# Replacements in a minibinder for exodeoxyribonuclease 7 small subunit

The surface to be covered is a largely helical face of the exodeoxyribonuclease 7 small subunit from Planctomycetota, where nonpolar and charged side chains lie side by side. All structures here are predicted, and every verdict on binding is computed from them, not measured.

Target sequence: MAKKPASTDSNPAAELSSDPSIARLGYEDAIRELEHLVESIERGDVGLEASLAAYKKGEQLLRHCKGLLDRAELTVREMSLAEAEQSAG

Starting binder, 91 residues: DSSEESEAEELLDFIEFRLFLAQGIRIVRNNPNGRELFRELAREFKRKVRRRGSPGFIELFRELAEALRKDEGDPDARILLEFIEEVLSDD

Backbone model:
Amino acid sequence: MAKKPASTDSNPAAELSSDPSIARLGYEDAIRELEHLVESIERGDVGLEASLAAYKKGEQLLRHCKGLLDRAELTVREMSLAEAEQSAG
Amino acid sequence: DSSEESEAEELLDFIEFRLFLAQGIRIVRNNPNGRELFRELAREFKRKVRRRGSPGFIELFRELAEALRKDEGDPDARILLEFIEEVLSDD
């Protein structure tokens, strides 16, 4: 299988090493920070460059929250699948 | 099984909408082609909303539009209204 880690698709670990402070946040803390960032951009309290940085951080926080929800859903499905495997077994 | 997860996903979609809208207004104000970019982003968001089948968001957006119409003199309110109406449109 041809592998091109420098291509535009799923990317190398350098992008996965994005902000570790976000990776440590629980769901509620991430939501609070996300709402704070949105309010900051809405008010225009920061210049355009800072608002772009805030937007990028907001996208990272959104991804983190979605990942937490996806993991919770997968855990429930794994429990159901394990029960089905025991049946089929 | 889907009730709490559905509410959490709707909250994230609403926050994503707010984030996107706030930055869209900044782009429109600082770009001569910003309105065209704004419309393109609105179509992408509209597809997301339609795929999820979330009628509660449609009602929320209508209420937001009504509140924004009370601020007729605010130019940001007019930009927001244009965006919300694009999201609510059927085409």

Each candidate makes one or more replacements in the template, the best binder so far. The first template is the starting binder, which has no reliable predicted placement on the target.

## Glutamate 5 to lysine, leucine 11 to phenylalanine, arginine 18 to leucine

All three sit in the binder's first helix, with no known partners. The binder bearing these replacements is predicted to underperform the template. Its placement stays uncertain, so contacts cannot explain the loss.

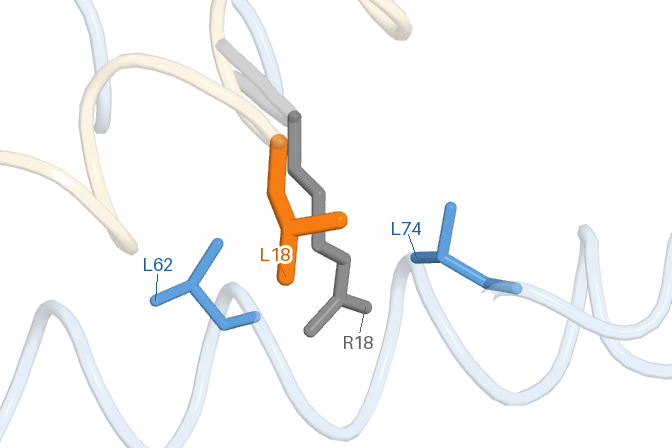
Arginine 18 to leucine, superposed near target Leu62 and Leu74, with the old side chain gray, the new one orange and target residues blue. Only one of the repeated predictions is pictured each time, with dashes for its possible hydrogen bonds; some don't hold up in repeat predictions, and the text doesn't count them.

## Glutamine 23 to histidine, asparagine 30 to arginine

These polar residues lie farther along the first helix, also without established contacts. This candidate is expected to bind more weakly than the template. Adding a ring and a positive charge yields no dependable complex.

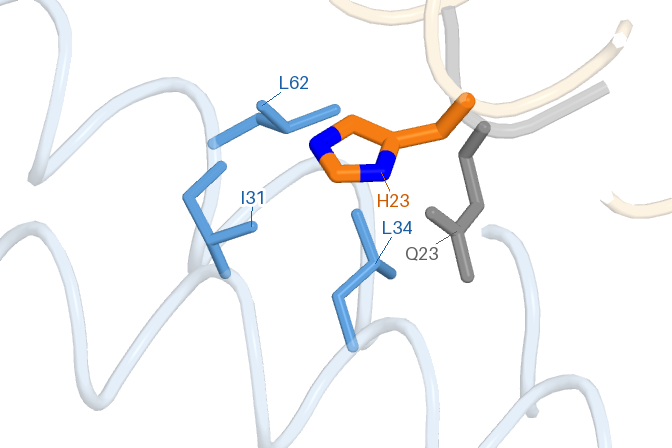
Glutamine 23 to histidine, superposed near target Ile31, Leu34 and Leu62.

## Leucine 12 to tyrosine, arginine 18 to tyrosine

Neither first-helix residue has a defined partner. Against the target, the pair is a predicted regression. Tyrosine can both pack and hydrogen-bond, but no trustworthy arrangement emerges here.

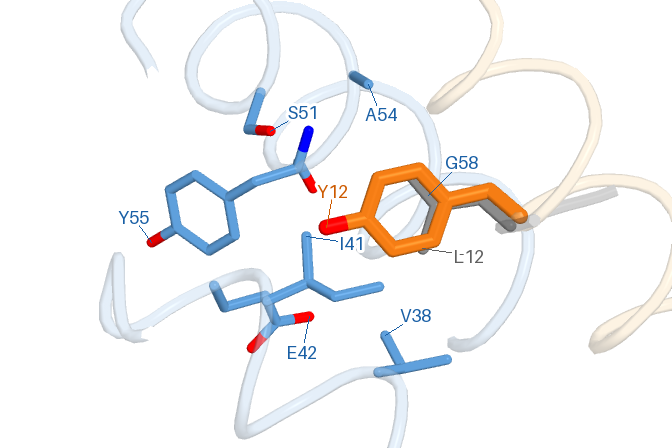
Leucine 12 to tyrosine, superposed near target Val38, Ile41 and Tyr55.

## Glutamate 16 to glutamine, arginine 18 to glutamine

Two opposite charges in the first helix, neither with a known contact, become neutral amides. The resulting binder is predicted to fall short of the template. Where it sits remains unresolved, as does the cause.

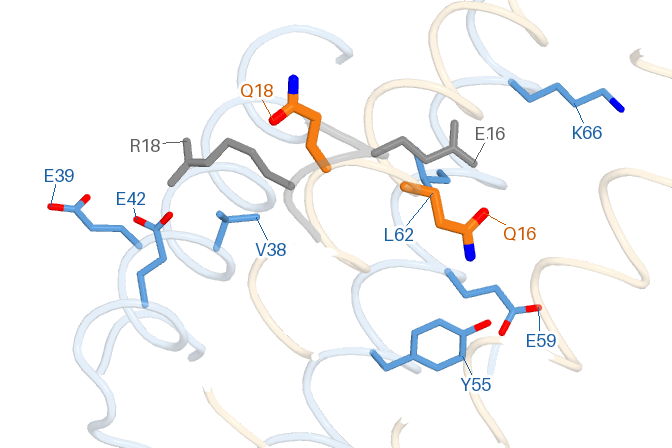
Glutamate 16 and arginine 18 to glutamine, with target Val38, Glu42 and Leu62.

## Leucine 19 to alanine, asparagine 30 to phenylalanine

One first-helix side chain shrinks and another grows, both without assigned partners. Modelled binding is weaker than the template's. This candidate also lacks a credible position on the target.

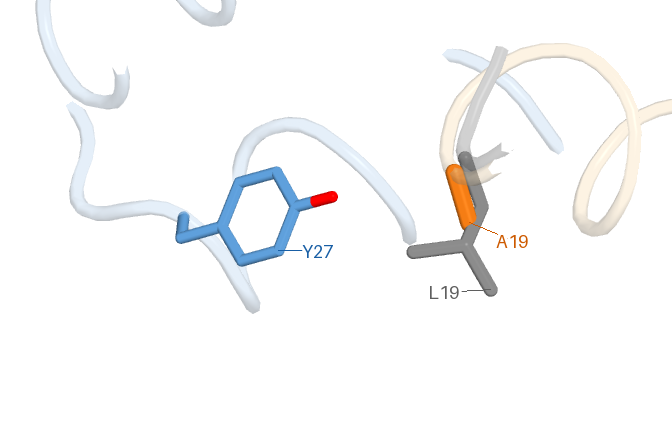
Leucine 19 to alanine, superposed near target Tyr27.

## Alanine 8 to tryptophan, glutamate 16 to leucine, alanine 22 to leucine

These replacements add nonpolar bulk at first-helix sites with no established contacts. The computed result is a step back. The extra hydrophobic surface does not settle the binder anywhere.

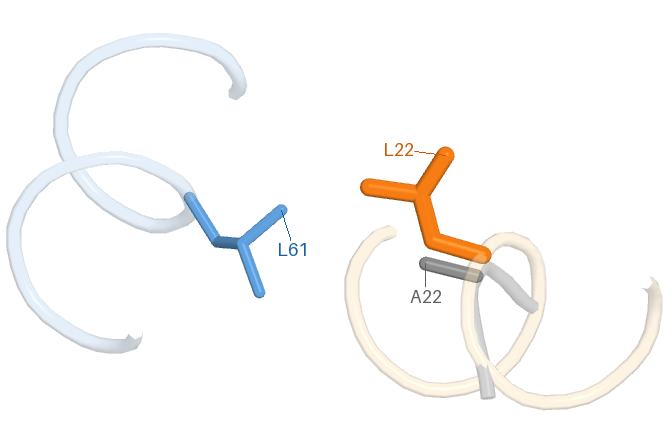
Alanine 22 to leucine, superposed near target Leu61.

## Glutamate 5 to arginine, glutamine 23 to leucine

The old residues lie far apart on the first helix, neither with a known partner. The binder bearing both replacements is predicted to outperform the template, and takes over that role.

A well-defined complex now appears. Binder Arg5 lies against target Leu69 and forms salt bridges with Asp70 and Glu73, while binder Leu23 nestles against target Ser51, Leu52 and Tyr55. Reversing a charge beside an acidic patch and adding a nonpolar side chain on a mostly nonpolar one plausibly anchor both ends of the helix. Their separate contributions are unknown.

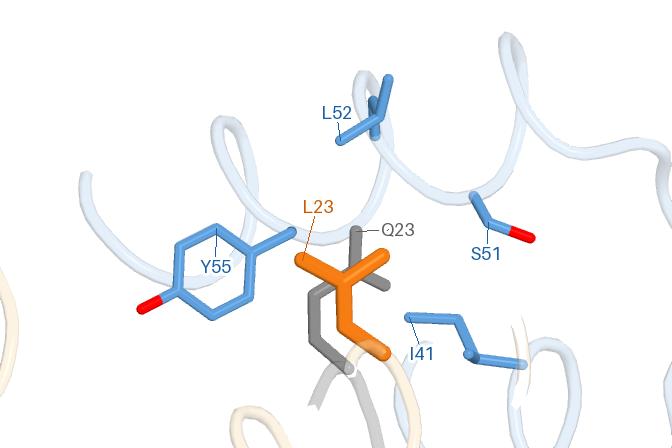
Glutamine 23 to leucine, with target Ile41, Ser51, Leu52 and Tyr55.

## Leucine 11 to glutamine, isoleucine 15 to glutamate

In the binder's first helix, Leu11 grazes target Tyr27, and Ile15 rests on target Ile31 and Leu34. This candidate is expected to bind far more weakly than the template. The defined complex is lost. Burying a charge against aliphatic side chains is costly, which makes Glu15 the likelier cause, though it is not tested alone.

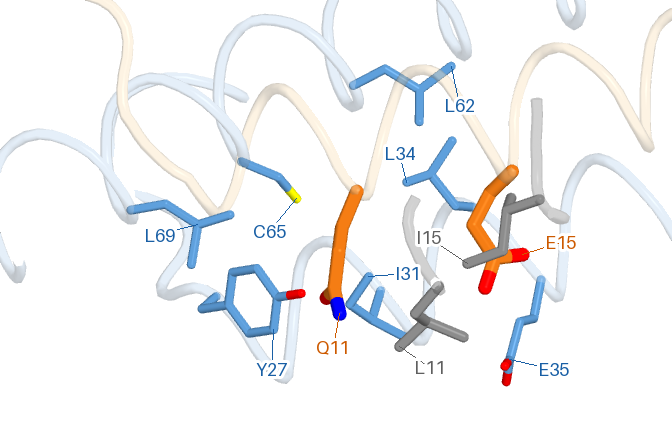
Isoleucine 15 to glutamate and leucine 11 to glutamine, superposed near target Tyr27, Ile31 and Leu34.

## Lysine 48 to arginine

Lys48, in the binder's second helix, forms a salt bridge with target Glu59. The replacement is a predicted improvement and enters the template. Arginine keeps the same bridge. Its broader charged group may offer better hydrogen-bond geometry, but the unchanged partner leaves the gain largely unexplained.

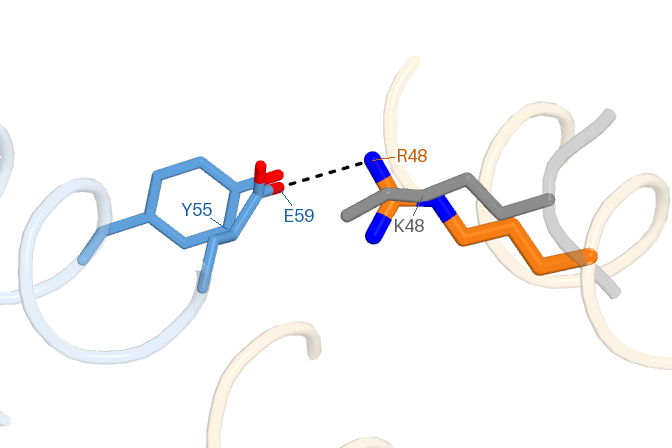
Lysine 48 to arginine, with target Tyr55 and Glu59.

## Arginine 18 to tyrosine, leucine 23 to methionine

On the first helix, binder Arg18 leans on target Val38 and pairs with Glu42, while binder Leu23 covers target Ser51, Leu52 and Tyr55. The candidate is predicted to underperform the template by a wide margin. It has no reliable placement. Tyrosine cannot keep the salt bridge, and flexible methionine may fit less snugly than leucine; either could be responsible.

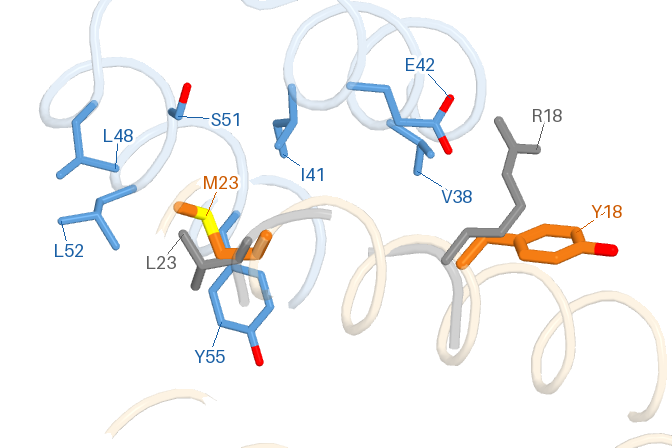
Leucine 23 to methionine and arginine 18 to tyrosine, with target Val38, Glu42, Leu52 and Tyr55.

## Aspartate 91 to glutamine

Asp91 ends the binder in a loop and has no lasting contact with the target. Modelled binding is weaker than the template's. Glutamine makes no steady contact either, although distant binder Arg5 loses a hydrogen bond to the backbone of target Leu69. Nothing local explains the result.

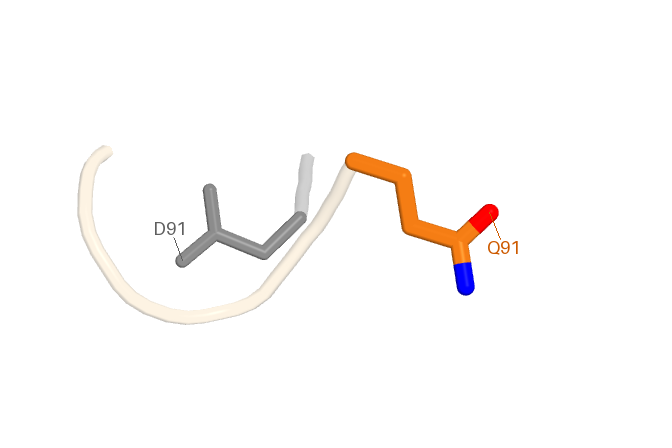
Aspartate 91 to glutamine, with no target residue close enough to draw.

## Alanine 8 to tryptophan, asparagine 30 to phenylalanine

In the first helix, binder Ala8 meets target Leu69, and binder Asn30 meets target Leu48. Together the replacements are a computed regression.

Trp8 still touches target Leu69, but Phe30 has no stable partner. Binder Arg5 loses its packing and backbone hydrogen bond with Leu69, and binder Leu12 gives up target Leu62 while gaining Leu69. The large indole may be displacing its neighbors, though the change at position 30 could also contribute.

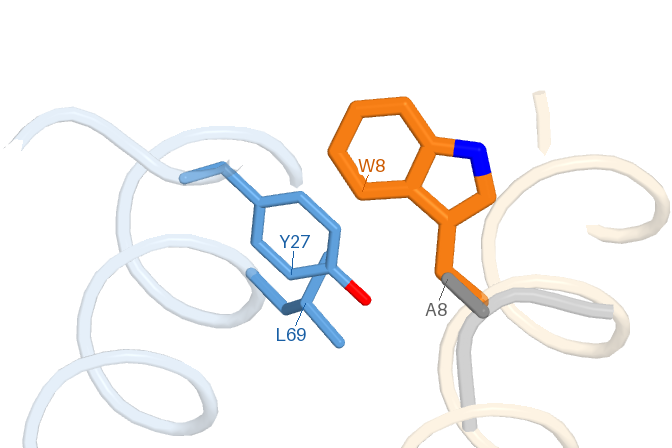
Alanine 8 to tryptophan, with target Tyr27 and Leu69.

## Glutamate 9 to aspartate, phenylalanine 57 to leucine

Binder Glu9, in the first helix, sits near the like charge of target Asp70. Phe57, in the third helix, has no steady target contact. The binder bearing these replacements is predicted to outperform the template and succeeds it.

Asp9 only brushes target Leu69, and Leu57 stays off the interface. The shorter acid probably eases repulsion from Asp70, although its effect is not isolated. Binder Arg26 gains a hydrogen bond to the backbone of target Val46. Binder Arg5 loses its bond to the Leu69 backbone, which therefore seems dispensable.

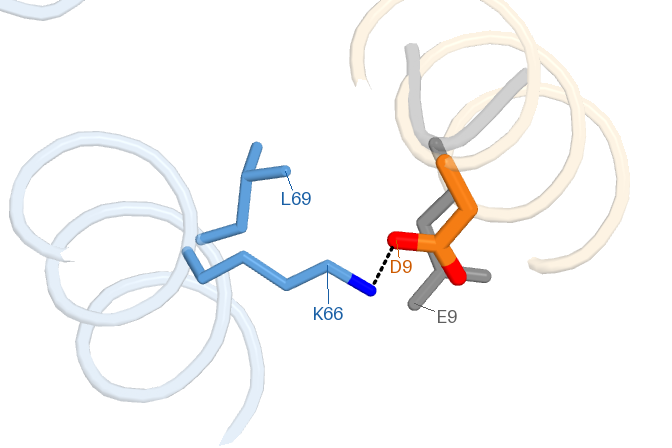
Glutamate 9 to aspartate, with target Lys66 and Leu69.

## Phenylalanine 38 to alanine, leucine 41 to phenylalanine, proline 55 to glutamine

The first two sit in the binder's second helix and the proline in its third; none consistently touches the target. This candidate is expected to bind more strongly and becomes the template.

Of the new residues, only Phe41 reaches the target, settling against Tyr55. Binder Arg26 meanwhile stops packing against target Ile41. The added aromatic contact is a plausible source of the gain, but Ala38 and Gln55 could act through the binder's fold.

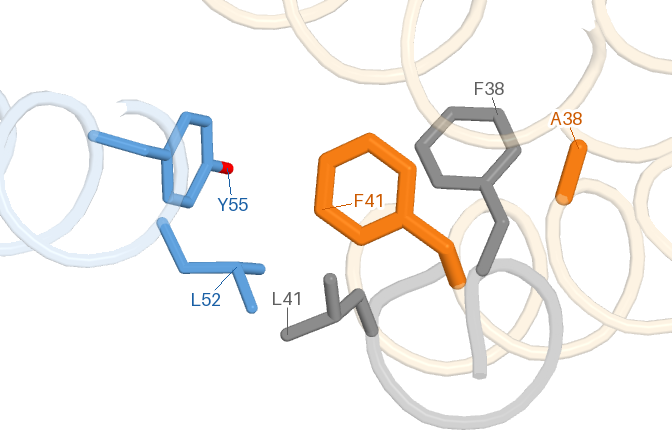
Leucine 41 to phenylalanine and phenylalanine 38 to alanine, with target Leu52 and Tyr55.

## Leucine 11 to threonine, arginine 29 to asparagine, leucine 64 to alanine

Binder Leu11 rests on target Ile31. Arg29, also in the first helix, and Leu64, in the third, have no persistent target contacts. The prediction is essentially no change, and the template stays. Thr11 only skims target Ile31, and the other two remain out of contact, suggesting that close packing at position 11 is optional.

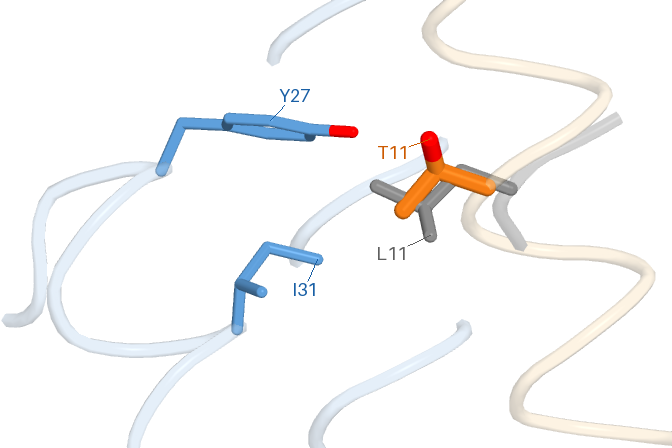
Leucine 11 to threonine, with target Tyr27 and Ile31.

## Arginine 48 to glutamine, isoleucine 84 to valine

Binder Arg48 now hydrogen-bonds to target Tyr55 as well as pairing with Glu59. Ile84, in the fourth helix, has no steady target contact. The candidate is predicted to perform much like the template, which is retained.

Gln48 makes only glancing contact with target Glu59, and Val84 stays off the interface. Despite arginine's earlier advantage over lysine, the salt bridge appears unnecessary in this template, unless the valine compensates.

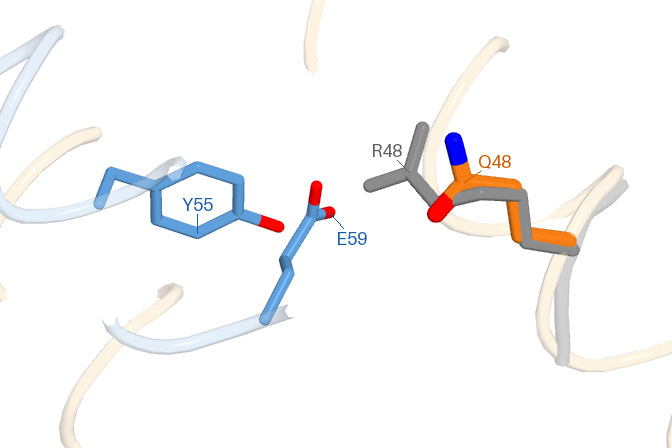
Arginine 48 to glutamine, with target Tyr55 and Glu59.

## Arginine 26 to proline, phenylalanine 45 to tyrosine

From the first helix, binder Arg26 hydrogen-bonds to target Ser51 and the backbone of Val46. Binder Phe45, in the second helix, grazes target Tyr55. Modelled binding is far weaker, and the placement becomes uncertain. Proline cannot donate those bonds and tends to disrupt helices, so it is a stronger suspect than the added hydroxyl.

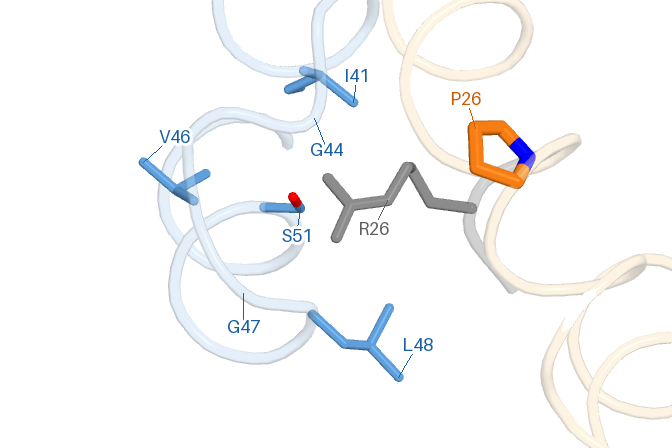
Arginine 26 to proline, superposed near target Ile41, Val46 and Ser51.

## Arginine 5 to phenylalanine, leucine 19 to valine

Binder Arg5 lies along target Leu69 and Glu73, with salt bridges to Asp70 and Glu73. Mid-helix, binder Leu19 fits against target Val38, Tyr55 and Gly58. The pair is a large predicted regression. No dependable complex remains. Phenylalanine cannot pair with the acids, and valine is shorter and less suited to helices, so both may contribute.

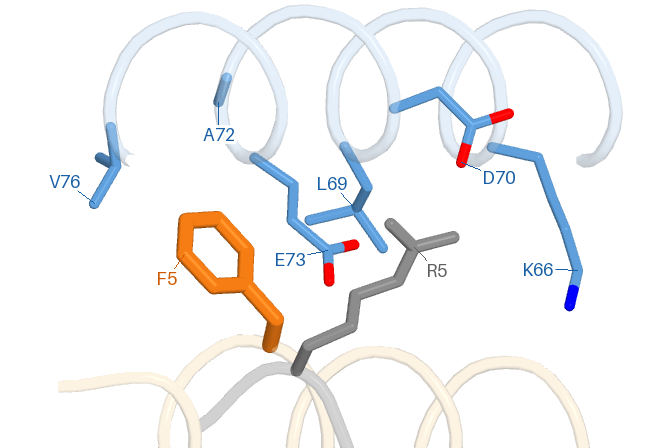
Arginine 5 to phenylalanine, with target Leu69, Asp70 and Glu73.

## Glutamate 16 to alanine

Binder Glu16, in the first helix, lies against target Leu62. The binder bearing alanine is predicted to underperform the template.

Ala16 hardly reaches target Leu62. Binder Ile15 picks up contact with that leucine, and binder Arg52 no longer sits close to the like charge of target Lys66, yet neither shift makes up the loss. Glutamate's methylene groups probably supply useful packing.

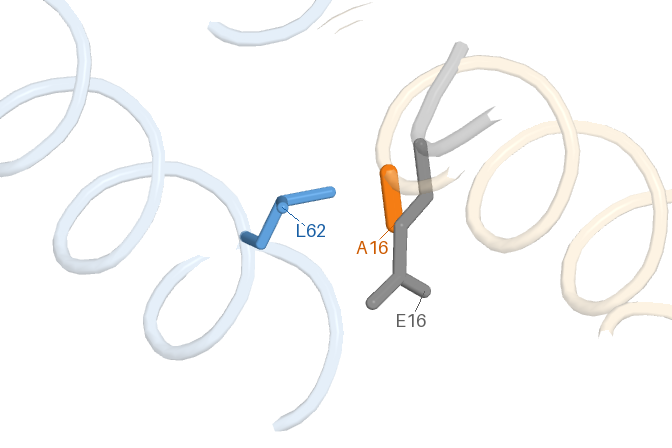
Glutamate 16 to alanine, with target Leu62.

## The best design and what the target wants

The best design carries Arg5, Asp9, Leu23, Ala38, Phe41, Arg48, Gln55 and Leu57. Its modelled interface is well defined, and it is predicted to bind far better than the starting binder.

Final sequence: DSSERSEADELLDFIEFRLFLALGIRIVRNNPNGRELAREFAREFKRRVRRRGSQGLIELFRELAEALRKDEGDPDARILLEFIEEVLSDD

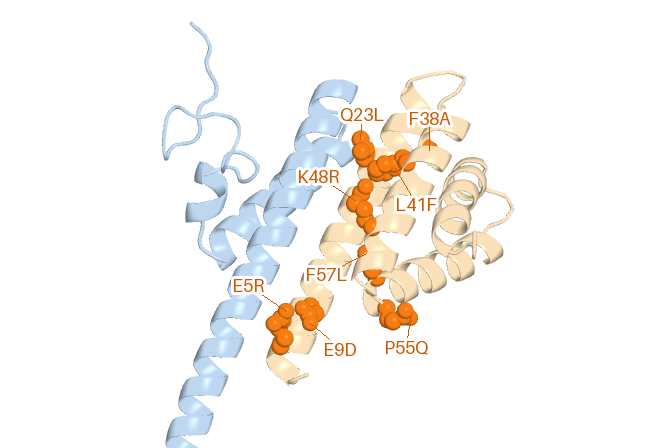
The final complex, with the target pale blue, the binder pale orange and side chains that differ from the start as orange spheres.

The predictions favor a first helix that lays nonpolar side chains along the target. Binder Leu12 covers target Leu62, Cys65 and Lys66; binder Ile15 covers Ile31 and Leu34; binder Leu19 covers Val38, Tyr55 and Gly58; and binder Leu23 covers Ser51, Leu52 and Tyr55. Alanines at binder positions 8 and 22 fit against target Leu69 and Ile41 respectively, while position 16 seems to need enough length to reach target Leu62. From the second helix, binder Phe41 adds a ring against target Tyr55.

Around this strip, the models favor arginines: binder Arg5 for target Asp70 and Glu73, binder Arg18 for Glu42, and binder Arg26 for Ser51 and the Val46 backbone. Binder positions 11 and 48 look more forgiving, accepting threonine and glutamine.

The predictions argue against charge at binder position 15, a long acid at 9, bulk at 8, shorter side chains at 16 or 19, proline at 26, and aromatics in place of Arg5 or Arg18. Apart from the shortening at 16, these cautions come from combined replacements and remain inferences.